# Mutating a nanobody against a LytTR-type domain

The target is an HTH LytTR-type domain-containing protein from Cytophagales.

Target sequence: MEKNFTPPLLVLSLSTPTTSVPIGAYEYARPADILYCQGDRNYSHVHLTNGRRVIVSLTLSILEARLAHGKFLRANRSNLLNMHHIKSYDGLRITLINGITVEVARRRRREVRVSLRLFSEKFYLKKKRCA

Starting nanobody, numbered sequentially along the chain: QVQLQESGGGLVQAGGSLRLSCAASGSTYTLNGMGWYRQAPGKQRELVAHSTIGGGPYYADSVKGRFTISRDNAKNTVYLQMNSLKPEDTAVYYCNANYGGPGGIFYDYWGQGTQVTVSS

The predicted pose of the binder on its target:
Amino acid sequence: MEKNFTPPLLVLSLSTPTTSVPIGAYEYARPADILYCQGDRNYSHVHLTNGRRVIVSLTLSILEARLAHGKFLRANRSNLLNMHHIKSYDGLRITLINGITVEVARRRRREVRVSLRLFSEKFYLKKKRCA
Amino acid sequence: QVQLQESGGGLVQAGGSLRLSCAASGSTYTLNGMGWYRQAPGKQRELVAHSTIGGGPYYADSVKGRFTISRDNAKNTVYLQMNSLKPEDTAVYYCNANYGGPGGIFYDYWGQGTQVTVSS
Repeated sequence: MEKNFTPPLLVLSLSTPTTSVPIGAYEYARPADILYCQGDRNYSHVHLTNGRRVIVSLTLSILEARLAHGKFLRANRSNLLNMHHIKSYDGLRITLINGITVEVARRRRREVRVSLRLFSEKFYLKKKRCA
Repeated sequence: QVQLQESGGGLVQAGGSLRLSCAASGSTYTLNGMGWYRQAPGKQRELVAHSTIGGGPYYADSVKGRFTISRDNAKNTVYLQMNSLKPEDTAVYYCNANYGGPGGIFYDYWGQGTQVTVSS
């Protein structure tokens, strides 16, 4: 079964979630170094933790799919956030470690809360732990 | 109750180095990240560096290339290596620990602060 999914080289890059991912514009980035991605009509802005902003002609949906092995959260139509760099969520807005705030779309607020709960690894779910 | 124990501050001449450390204990919640903030007299507290679990380090522009944040996850300890210190770096440095809690809520805890003084 596993061999059925090793066709082109792209599959190999997706099997190592800490390796660089193609983000467009012939650029690669490690998921850990991406702070967030922001959609702007036909372009997306990839904001890196080093302060660089890479403008690419990929949609957020494509970036989201390429970053699926990372811990990324779609907050709204225009914003894809790296969960590792989220500082807080008050039920309406997510604050990133650099102080930028992003509104969470109303229809996504419950899903975002669930995703953040699972990500924070609050292990009071002891009854389902493997042991 | 979460407790943060900072160490490593002091007086140093410009161009010198210091290494801060901060150990976190006392929480059953999952540590999401740790970082360093600083506050100079009459100024607001500002982020210096932050290290999240699984994320790359983040640095304020004023310290990039001079400061290095690192962590020992087994000890829940964060370090700040401060090189090429300048008088402008003089401040109380605070350790911050961010935990994930129930309901997807994040909690911040702060150390008591350690003074760093850089003489010209």

All structures and effects here were computed by comparing predicted interfaces, and none was measured.

## 1. F106T

Our model suggested that F106T hindered recognition of the target. In the binder's CDR3, F106 had rested against target I86, K87, S88 and L116. Threonine gave no reliable pose, perhaps because its small, polar side chain could not cover this partly hydrophobic patch.

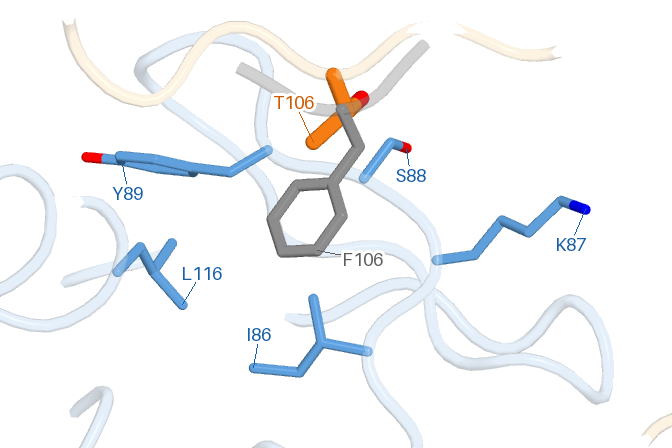
F106T laid onto the earlier pose, with the old side chain gray, the new one orange and target I86, K87, S88, Y89 and L116 blue. The close-ups each come from a single predicted structure, whose polar contacts are dashed; the text goes by what most predictions agree on, which may be fewer bonds.

## 2. T52I

With T52I, the complex was expected to be less stable. T52 in CDR2 had packed against target H84 and hydrogen-bonded to its backbone. Isoleucine has no hydroxyl to offer, which may explain why the model could not place this candidate confidently.

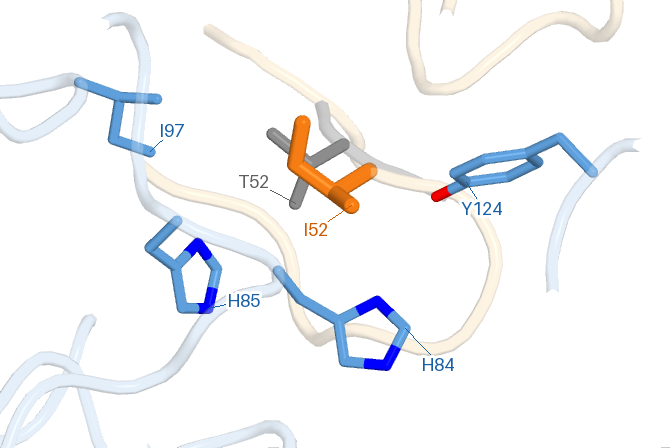
T52I beside target H84, H85, I97 and Y124.

## 3. I53A+G100F

I53A+G100F placed below the best design so far in predicted binding. I53 in CDR2 had bonded to target H84 through its backbone, while G100 in CDR3 had grazed target S120. No dependable pose emerged, and either the lost bulk or the added ring could have been responsible.

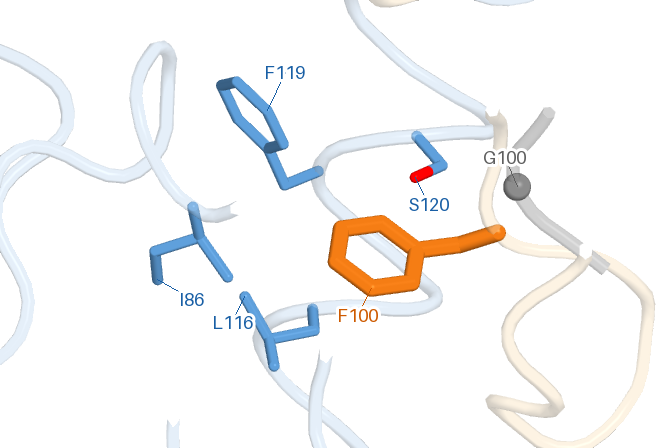
G100F near target I86, L116, F119 and S120.

## 4. I53F+N98I

The predicted effect of I53F+N98I was stronger binding, and both mutations were carried forward. F53 kept the backbone bond to target H84 and added packing against target F123, a natural partner for an aromatic ring. In CDR3, N98 had only brushed target I86 and K87, whereas I98 packed against K87, whose long hydrocarbon stem suits a nonpolar neighbor.

Elsewhere, binder I105 gained contact with target Y89, while binder N96 lost its hydrogen bond to K87 and binder Y29 left target Y124. Neither mutation could be credited alone.

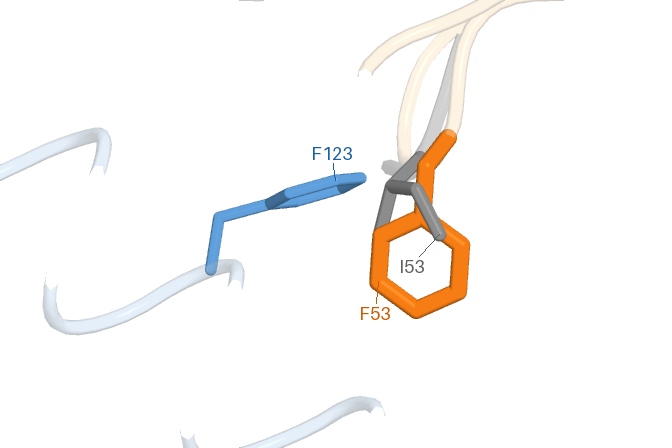
I53F beside target F123.

## 5. I98L

Our model suggested that I98L greatly hindered recognition. The packing of binder I98 against target K87 gave way to an uncertain pose. Leucine is about as hydrophobic as isoleucine but branches farther from the backbone, so shape probably mattered here.

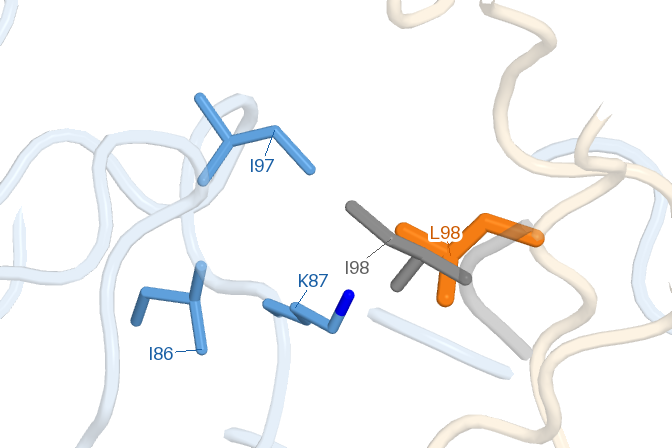
I98L near target I86, K87 and I97.

## 6. G56L+G103W

Assuming the binder acquired G56L+G103W, the modelled complex was much less stable. Both glycines had bonded through their backbones, G56 in CDR2 to target A32 and G103 in CDR3 to target R113. The candidate had no trustworthy pose. Bulky side chains may have crowded or reshaped either loop.

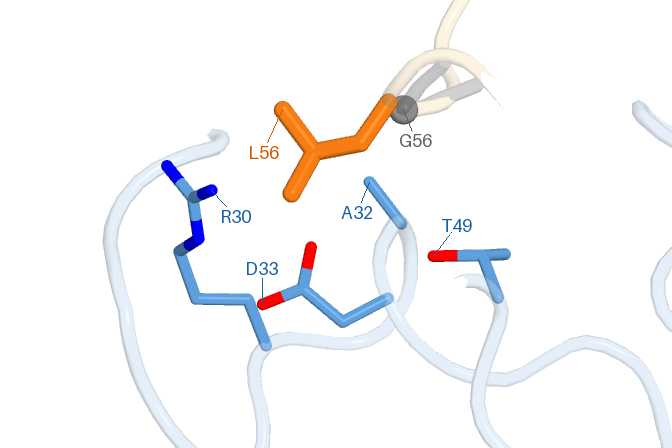
G56L near target R30, A32, D33 and T49.

## 7. F106W

F106W ranked far above the best design so far in predicted binding and was kept. Like phenylalanine, tryptophan packed against target I86, S88, L116 and F119 and made a backbone-to-backbone bond with target Y89, though it no longer packed on Y89. It added a hydrogen bond to the backbone of L116.

An indole offers both a broad nonpolar face and an NH donor, which plausibly suited this site. Binder N32 also gained a hydrogen bond to target S120, while binder T52 lost some contact with target H84 and H85.

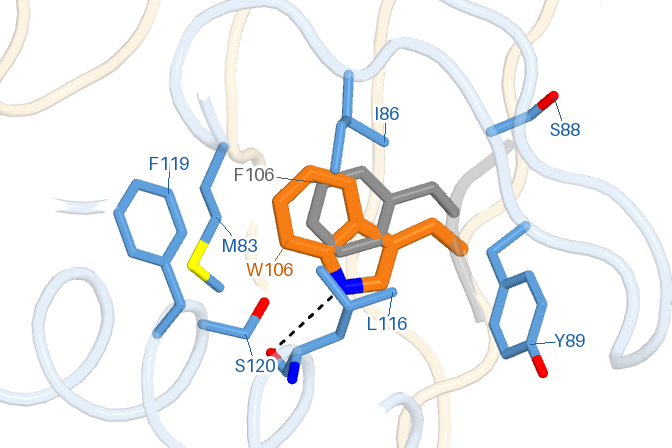
F106W among target M83, I86, S88, Y89, L116, F119 and S120.

## 8. L31Y+Y58H

For L31Y+Y58H, the model predicted much weaker binding. L31 in CDR1 had made only glancing contact with target K127, while Y58 in CDR2 had leaned on target T49, H85 and I97. Without a reliable pose, the contacts could not show which mutation caused the drop.

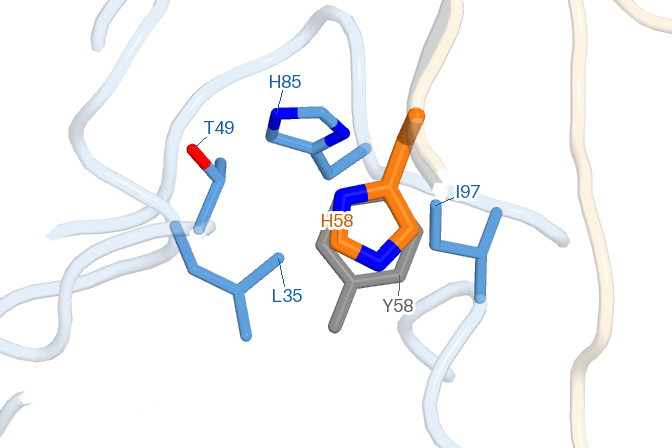
Y58H laid onto the earlier pose near target L35, T49, H85 and I97.

## 9. G56T

The model suggested that G56T severely hindered recognition, and it found no convincing pose. Binder G56 no longer had a steady target contact, so lost contacts did not explain this. Glycine can adopt backbone angles that threonine and leucine disfavor, and CDR2 may have needed that freedom.

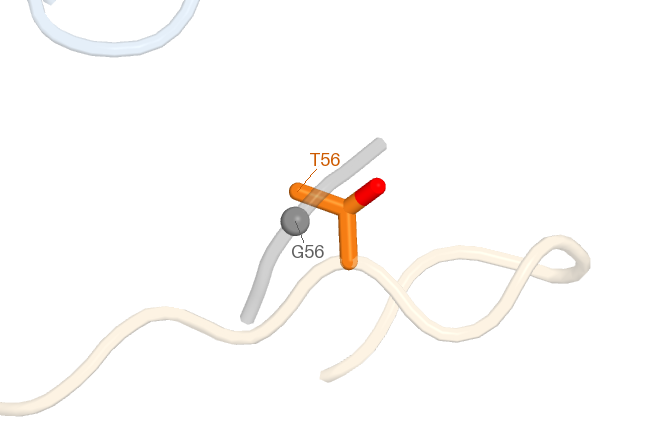
G56T laid onto the earlier pose, with no target residue close enough to be drawn.

## 10. G100L

With G100L, the complex was expected to be far less stable. Leucine packed against target S120, which glycine had only skimmed, and binder F53 regained a backbone bond to target H84. Binder W106, however, lost its bond to target L116. Added contact was no guarantee of improvement, and bulk at position 100 may have strained the fit of CDR3.

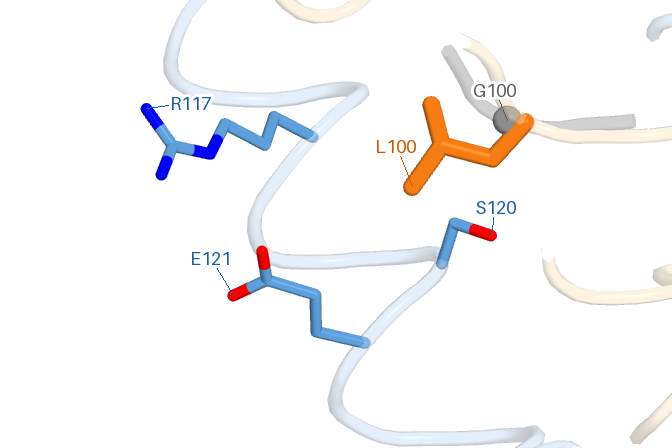
G100L beside target R117, S120 and E121.

## 11. W106M

W106M fell far below the best design so far in predicted binding. The pose shifted: M106 left the site around target I86, L116 and F119, bonding through its backbone to target Q38 and packing against target I100. Binder I105 also lost its packing on target R113. Together with the threonine result, this suggested that position 106 needed a broad aromatic ring to anchor the loop.

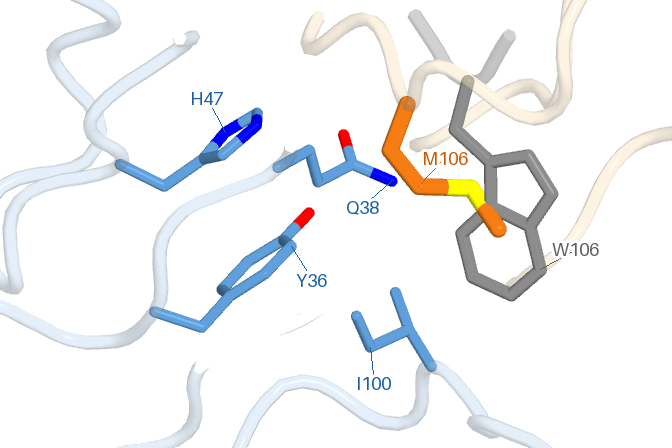
W106M, with the old binder laid onto the new pose, near target Y36, Q38, H47 and I100.

## 12. G100S

The predicted effect of G100S was neither stronger nor weaker binding, so glycine stayed. Serine, like glycine, only grazed target S120, and binder D61 gained contact with target N50. The bond from binder W106 to target L116 disappeared here too, so its loss alone could not explain the leucine result. Side-chain size was the likelier cause.

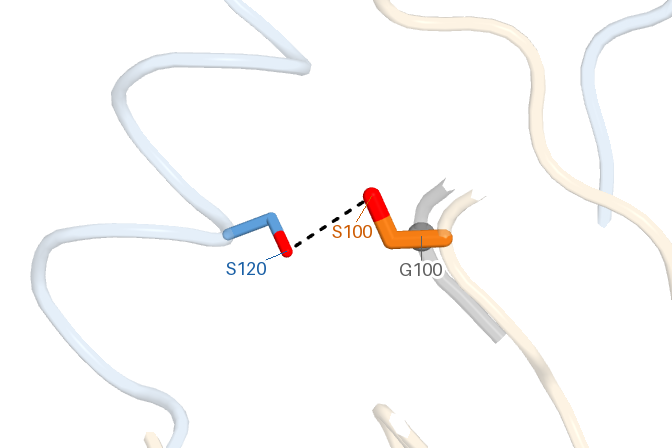
G100S beside target S120.

## 13. T30A+D108E

Our model suggested that T30A+D108E sharply hindered recognition. T30 in CDR1 had packed against target F123 and Y124, and D108 in CDR3 had formed a salt bridge with target K87. The new pose was unresolved. Alanine offers less packing surface, and glutamate carries the same charge farther out, so either could have spoiled the fit.

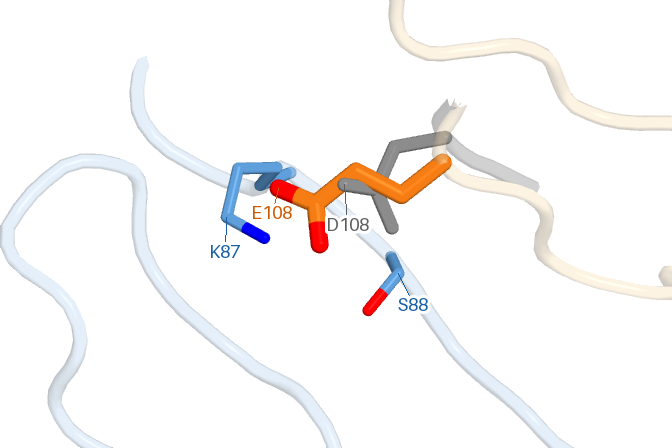
D108E laid onto the earlier pose near target K87 and S88.

## 14. G103E

Given G103E, the modelled complex was about as stable as before, and the mutation was not kept. The backbone bond from binder G103 to target R113 was replaced by faint contact with R113 and R117. Although these arginines might seem to invite an acid, no salt bridge appeared.

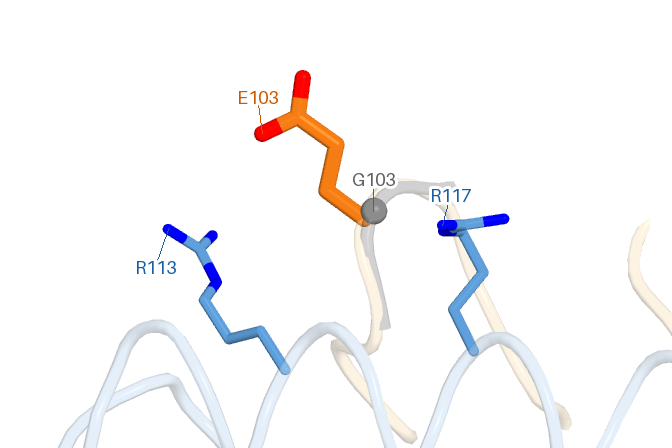
G103E near target R113 and R117.

## 15. Y58A

Y58A placed above the best design so far in predicted binding and was retained. Alanine kept the binder's contact with target T49 but gave up those with H85 and I97, while binder T52 recovered its packing against target H84. Removing the ring may have let CDR2 settle more comfortably. Histidine had retained a ring here, though its pairing with L31Y prevented a clean comparison.

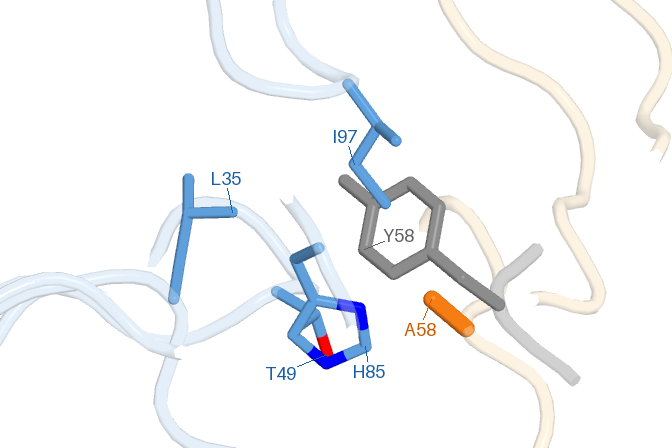
Y58A near target L35, T49, H85 and I97.

## What the target wants from a binder

The best design overall carried I53F+Y58A+N98I+F106W. It had a confidently modelled interface and far better predicted binding than the start.

Final sequence: QVQLQESGGGLVQAGGSLRLSCAASGSTYTLNGMGWYRQAPGKQRELVAHSTFGGGPAYADSVKGRFTISRDNAKNTVYLQMNSLKPEDTAVYYCNAIYGGPGGIWYDYWGQGTQVTVSS

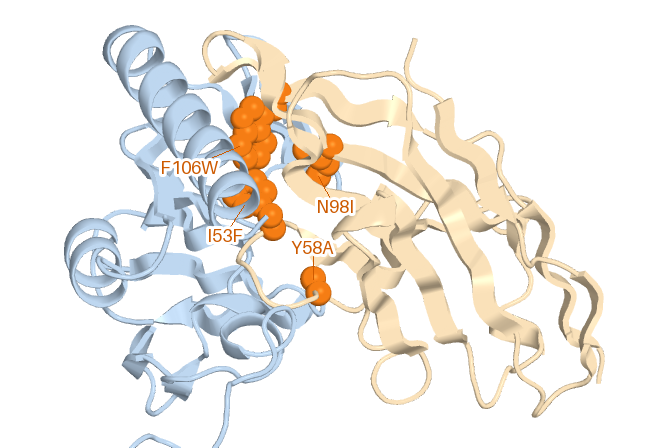
The whole final complex, with the target pale blue, the binder pale orange and side chains that differ from the start as orange spheres.

In CDR3, the predictions favored tryptophan at 106, lying against target I86, S88, L116, F119 and S120 and hydrogen-bonding to the backbones of Y89 and L116. Target K87 was met by isoleucine at binder position 98 and a salt bridge from binder D108. Binder G103 and I105 engaged target R113.

In CDR2, they favored a hydroxyl at 52 for the backbone of target H84 and a small residue at 58 beside target T49. Binder F53 and T30 packed against target F123, although neither was tested alone. Binder N32 bonded to target S120, and binder Y37, L47 and H50 gathered around target I97.

The predictions argued against replacing glycine at binder position 56, putting anything bulky at 100, or removing the aromatic ring at 106. Even the swap from isoleucine to leucine at 98 was costly, suggesting that this target asks for matching shape as well as matching chemistry.